Engineer: How does a nanobody grip a helical surface where a few greasy side chains sit among charged and polar ones? That is the problem at this site on a BLUF domain-containing protein from Acinetobacter.

Target: MMFQLCYVSTSASSENEILMDLRDILGEARDFNVQHDITGVLYFADKYFFQCLEGDEDAIKILYEKLKNDKRHYELRNFQPKTIQTAHFSKWAMKYVNRSGDVHDYFKSLGLDGFQPYELKDEEIDHFLVKLYELNADQV

Starting nanobody: QVQLVESGGGLVQVGGSLRLSCVVSGSTFSTQVVGWYRQAPGKRREMVADIIGSGITVYAGSVKGRFTISRDNAKKTSYLQMNNVKPEDTGVYYCRLYAQGSYWGQGTQVTVSS

Co-folded model of the target and the binder:
């Protein structure tokens, strides 16, 4: 049994800083996640982050408290946490995906104008995670 | 201004015990994550333990079962109890506060001798 926490946030990085900040964020996340058997995905587009974390509940709660105090983003909002049987992203300490037409089209199918993660409903999360799993991982 | 001051480092024999302290000023403390990190000669700084405001803890695998992180919110202090120390525990130990960014202490040296 694993804990799943999904959340959205808004990037605080300037255009000149965003690539370095993404590299730093991914490096830090991957280091912590490997050490504590956490897996997940980070999607970034249009100044918004969507992240899913899967693994040990205590480790994820600690990581989320660290994320709440990270200056590189703000206005964090989590979706309903879940207990899951099988991780969606078991191959990655943190899968990174940036702007994708498939994600854009998924949000349009929900009646939204492109990637608007603050407008996702809890019941839409599982399908969105499947979409993110199917995309190729990107590099920063 | 947030300040972190570590103390309690020193020389300790293999298998012995040592308790480190980190006093925090200039912050709320009680709701913030406190972590302990260490840096051995020639190695990168690595996470040792974290504790959140509610008391949930996580440990690096290399110290689990031997070290205990704790906090006293009234004193704005975190403790790292180091038991059954090994030579590989030698290094500079740093306290870290997660408060709209990260704040670090100056570090305290721990040397494990045989």
């Amino acid at each position: 049994m694993m804990f799943q926490l999904c959340y959205v946030s808004t990037s605080a990085s300037s255009e000149n800083e965003i690539l370095m900040d993404l590299r730093d964020i991914l490096g830090e996340a991957r280091d912590f996640n490997v050490q504590h058997d956490i897996t997940g995905v980070l999607y970034f587009a249009d100044k918004y982050f969507f992240q899913c974390l899967e693994g040990d509940e205590d480790a994820i709660k600690i990581l989320y408290e660290k994320l709440k105090n990270d200056k590189r983003h703000y206005e964090l909002r989590n979706f309903q946490p879940k207990t899951i049987q099988t991780a969606h992203f078991s191959k990655w300490a943190m899968k990174y995906v940036n702007r994708s037409g498939d994600v854009h089209d998924y949000f349009k199918s929900l009646g939204l104008d492109g990637f608007q993660p603050y407008e996702l409903k809890d019941e839409e999360i599982d399908h969105f995670l499947v979409k993110l799993y199917e995309l190729n991982a990107d590099q920063v | 201004q947030v300040q972190l001051v570590e103390s309690g480092g020193g020389l300790v024999q293999v298998g012995g015990s040592l308790r480190l302290s980190c006093v925090v000023s200039g912050s709320t403390f009680s709701t913030q994550v406190v972590g302990w990190y260490r840096q051995a000669p020639g190695k990168r700084r690595e996470m040792v333990a974290d504790i959140i405001g509610s008391g949930i803890t996580v440990y690096a695998g290399s110290v689990k079962g031997r070290f205990t992180i704790s906090r006293d919110n009234a004193k704005k202090t975190s403790y790292l109890q180091m038991n059954n120390v090994k030579p590989e525990d030698t290094g500079v130990y740093y306290c870290r506060l997660y408060a709209q960014g990260s704040y670090w202490g100056q570090g305290t040296q721990v040397t494990v001798s045989s």

Analyst: All structures and binding effects here are computed, not measured. Numbering runs sequentially along each chain, without an antibody scheme. Initially, the binder's CDR2 loop gathers around target I62, its D50 forms a salt bridge with target K66, and its CDR3 backbone hydrogen-bonds to target N69 and K71.

Engineer: Is the binder candidate T31N+I52R expected to raise or lower affinity?

Analyst: To lower it sharply. T31 in CDR1 originally grazes target E65, while I52 in CDR2 rests against target I62 and E65. The candidate has no reliable bound arrangement. Arginine may be too long here, but neither replacement is isolated.

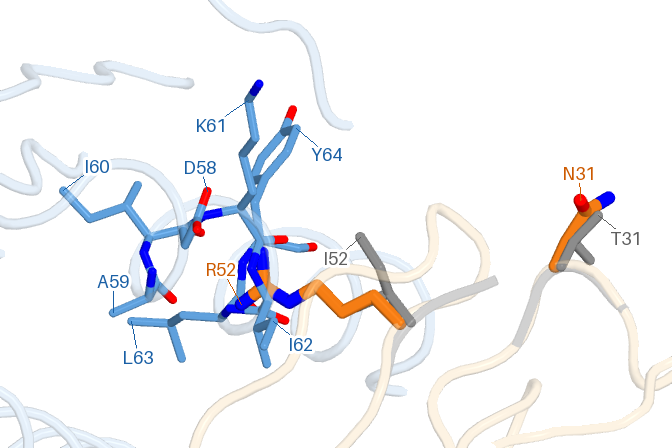
T31N+I52R is overlaid on the earlier pose near target K61 and I62, with old side chains gray, new ones orange and target residues blue. The close-ups each come from a single predicted structure, whose polar contacts are dashed; the text follows the consensus of the predictions, so the two can differ.

Engineer: Is Y98F an improvement on the starting design?

Analyst: No, it is predicted to be on par, so tyrosine stays. This CDR3 ring still lies against target K66, losing its hydrogen bond there while its backbone gains one to target N69. The hydroxyl seems dispensable.

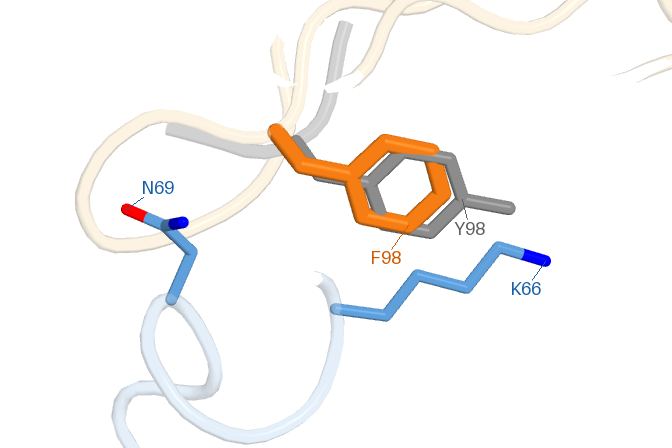
Y98F is shown with target K66 and N69.

Engineer: If the design acquires Q32N+S54E, which way does binding move?

Analyst: Upward, the predictions say, making this the best design so far. Neither position previously holds a steady contact; now N32 brushes target N69, and E54 still has none. Binder Y98 also loses its hydrogen bond to target K66. These contacts don't explain the gain.

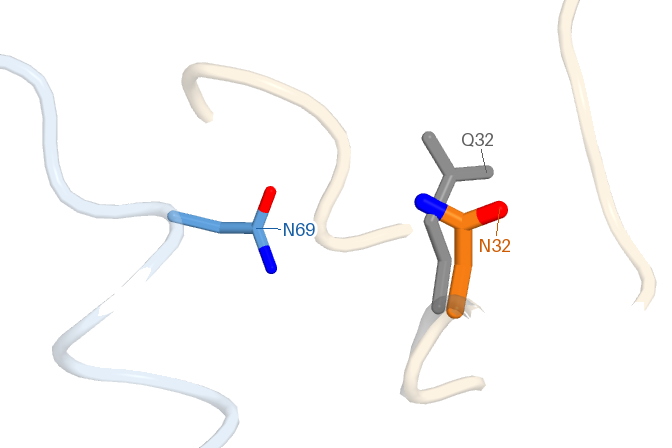
Q32N is shown beside target N69.

Engineer: Should G101L strengthen or weaken binding?

Analyst: It is expected to weaken it greatly. G101 in CDR3 shares a backbone-to-backbone hydrogen bond with target N69, and with leucine no dependable complex emerges. Glycine's lack of a side chain probably permits the close approach or loop shape required.

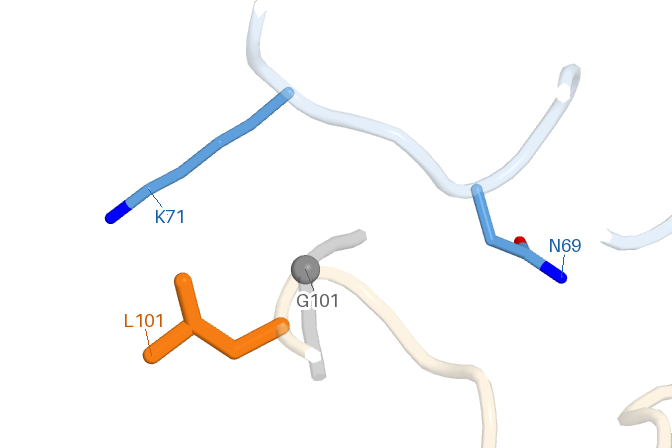
G101L is shown with target N69 and K71.

Engineer: Does D50E+G101S improve on the best design so far?

Analyst: No, it is a large predicted step backward. D50 touches target I62 and pairs with target K66, whereas the candidate cannot be placed confidently. Glutamate keeps the charge but reaches farther, and serine may disturb the backbone bond to target N69. Either could be responsible.

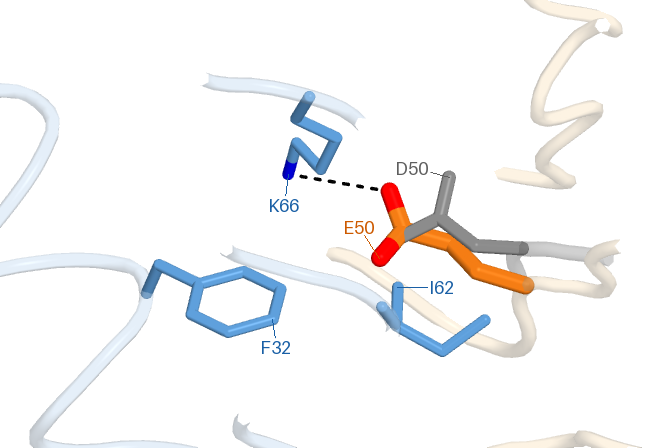
D50E is shown among target F32, I62 and K66.

Engineer: Where would A99L+G101S take binding?

Analyst: Steeply downward in the predictions, with no trustworthy pose. Beforehand, A99 skims target N69 beside the bond from binder G101. Added bulk may crowd this stretch of CDR3.

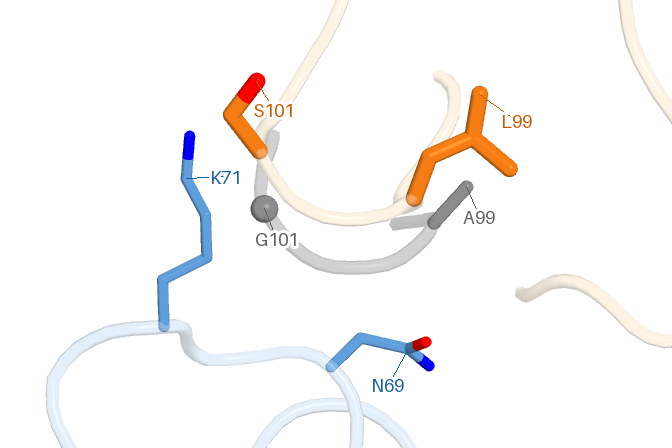
A99L+G101S is shown near target N69 and K71.

Engineer: Is V33Y+Q100L expected to enhance or reduce affinity?

Analyst: To reduce it greatly. V33 in CDR1 nestles against target E65 and K66, and Q100 in CDR3 hydrogen-bonds to target N69 and K71. The candidate finds no convincing fit. Tyrosine may be oversized, and leucine's side chain cannot hydrogen-bond, but their effects aren't separated.

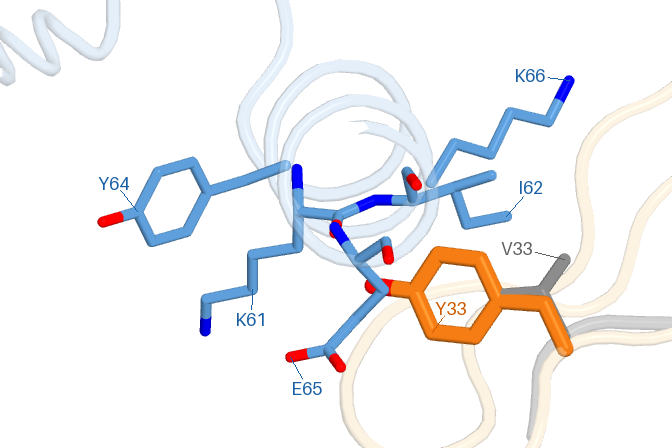
V33Y is overlaid on the earlier pose near target E65 and K66.

Engineer: Does Y98M+Q100E beat the best design so far?

Analyst: No, predicted binding is far worse and the pose uncertain. Methionine removes the ring lying against target K66, while glutamate replaces an amide that bonds to target N69. Nearby lysines apparently don't guarantee that an acid helps.

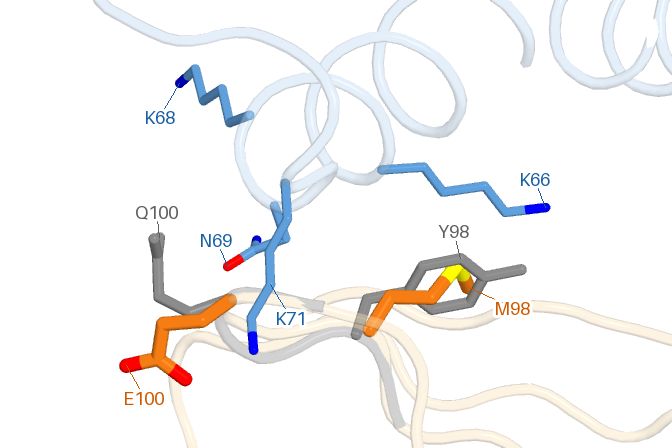
Y98M+Q100E is overlaid on the earlier pose near target K66, K68, N69 and K71.

Engineer: With I52S, which way would binding go?

Analyst: Upward, as modelled, and the replacement is kept. Isoleucine presses on target I62 and E65; serine only grazes the former, while binder I56 gains contact with target K61. A smaller residue may let CDR2 settle better against the helix.

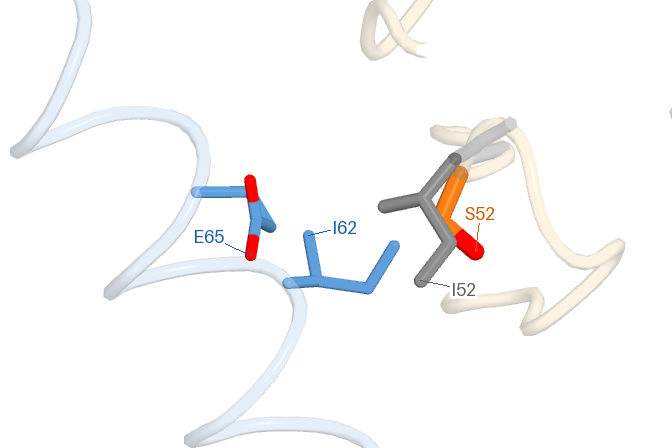
I52S is shown with target I62 and E65.

Engineer: Should D50G+Y98D raise or lower affinity?

Analyst: It is expected to lower it substantially. Glycine gives up the salt bridge to target K66 and scarcely reaches target I62. Binder D98 forms its own bridge to that lysine, but this apparently cannot make up for losing the original acid and the ring together.

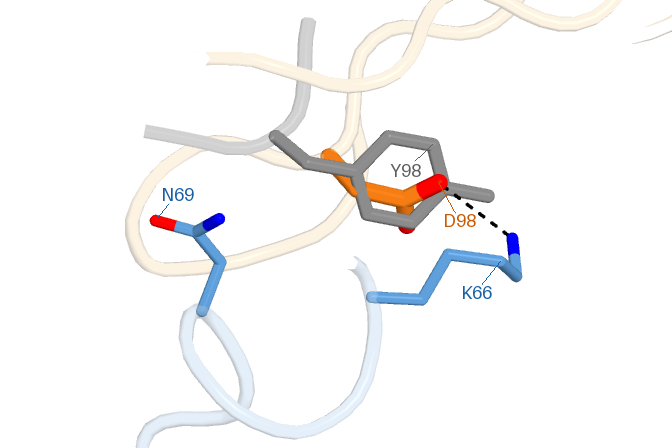
Y98D is shown with target K66 and N69.

Engineer: Is Y98E+G101A an improvement?

Analyst: No, it is a major predicted setback, without a credible complex. It replaces both the ring against target K66 and the glycine bonded to target N69, so the blame cannot be divided.

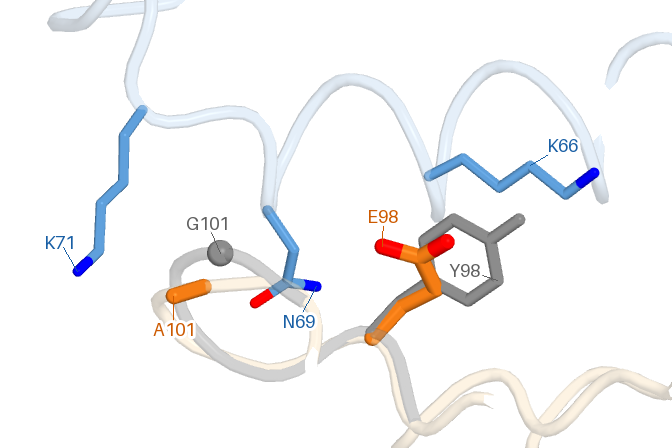
Y98E+G101A is overlaid on the earlier pose near target K66, N69 and K71.

Engineer: Suppose the design takes on N32L+Y98W. Where does binding move?

Analyst: Upward, by prediction, and both replacements carry forward. L32 lightly touches target N69, where asparagine by now has no steady contact. W98 keeps the contact with target K66, and binder Q100 gains a backbone-to-backbone bond with target N69. The broader ring may better cover the lysine's hydrocarbon stem, though leucine could contribute too.

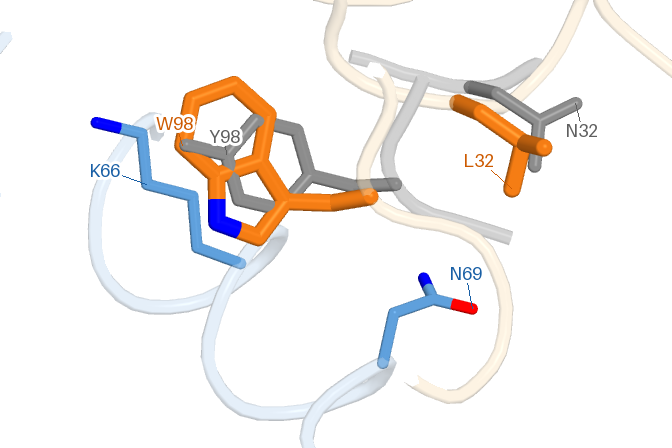
N32L+Y98W is shown with target K66 and N69.

Engineer: Is E54S+W98Y expected to enhance or reduce affinity?

Analyst: To reduce it sharply. Position 54 has no steady contact either way. Tyrosine regains a hydrogen bond to target K66, but binder Q100 and G101 lose their backbone bonds to target N69. Those bonds may matter more, though either reversal could drive the loss.

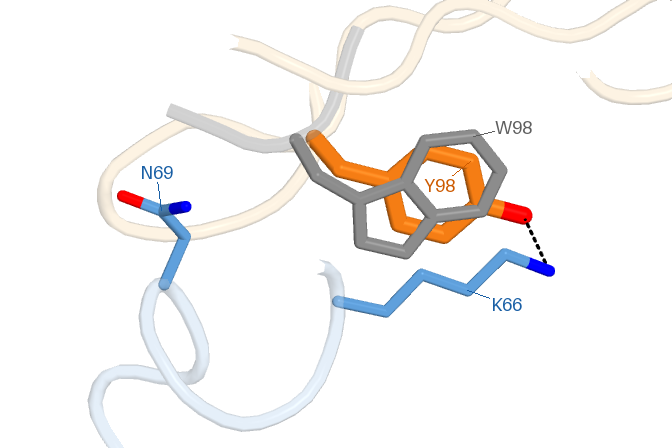
W98Y is shown with target K66 and N69.

Engineer: Does S52Y+A99S improve on the best design so far?

Analyst: No, computed binding falls a long way, with no settled pose. Beforehand, S52 only brushes target I62, as A99 does target N69. Crowding by tyrosine would fit the earlier results at binder position 52, but A99S may share the blame.

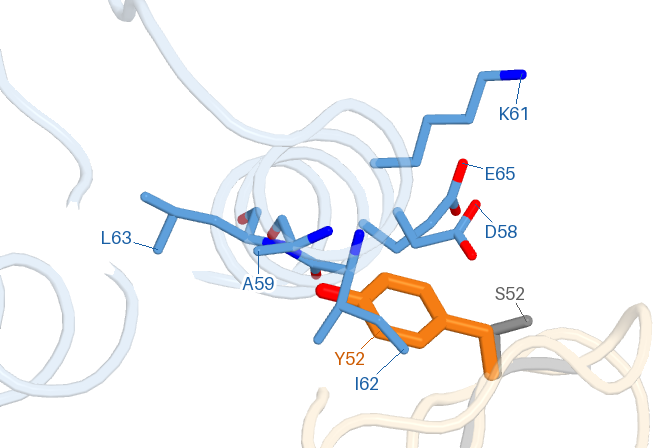
S52Y is overlaid on the earlier pose near target I62 and E65.

Engineer: Which direction would binding take with S52I+I56N?

Analyst: Far downward, the predictions say. I52 again leans on target I62 and E65, while N56 keeps contact with target D58 and I62 but loses target K61. Restored bulk and a more polar neighbor may together unseat CDR2.

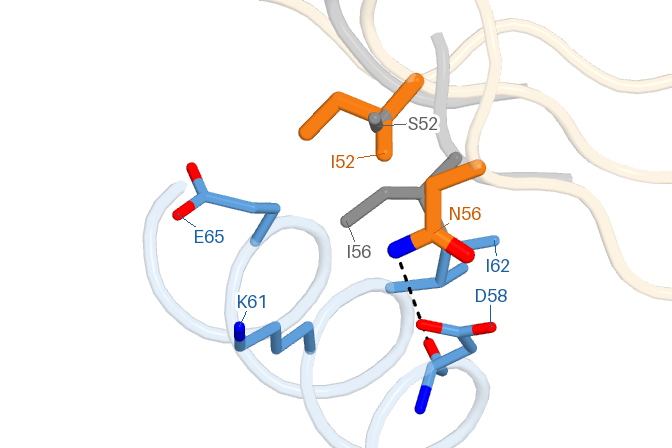
S52I+I56N is shown with target D58, K61, I62 and E65.

Engineer: Which design is best overall?

Analyst: The one carrying Q32L+I52S+S54E+Y98W. It is predicted to bind far better than the start, with a confidently modelled interface.

Final nanobody: QVQLVESGGGLVQVGGSLRLSCVVSGSTFSTLVVGWYRQAPGKRREMVADISGEGITVYAGSVKGRFTISRDNAKKTSYLQMNNVKPEDTGVYYCRLWAQGSYWGQGTQVTVSS

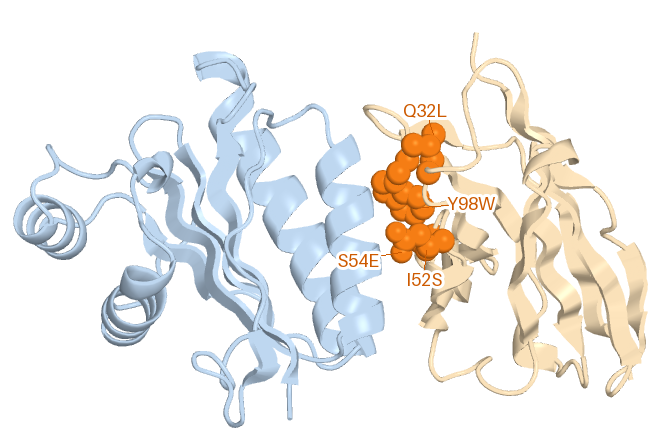
The final complex shows the target in pale blue and the binder in pale orange, with the Q32L+I52S+S54E+Y98W side chains as orange spheres.

Engineer: So what does this target want from a binder?

Analyst: The predictions favor hydrophobic I56 and V58 around target I62, with V58 also reaching target F32, H36 and A59, and a small serine at binder position 52. Around target K66, they favor the binder's compact V33, acidic D50 and an aromatic residue at 98, tryptophan in the best combination. Binder Q100 and G101 hold target N69 through their backbones, and the glutamine also bonds to the backbone of target K68. Framework R44 adds a salt bridge to target D31. Binder L32 and E54 accompany gains, though their separate roles are unclear.

The predictions argue against replacing binder G101 and, less certainly because those replacements come in pairs, against bulk at 33 or 52, altering D50, I56 or Q100, or removing the ring at 98.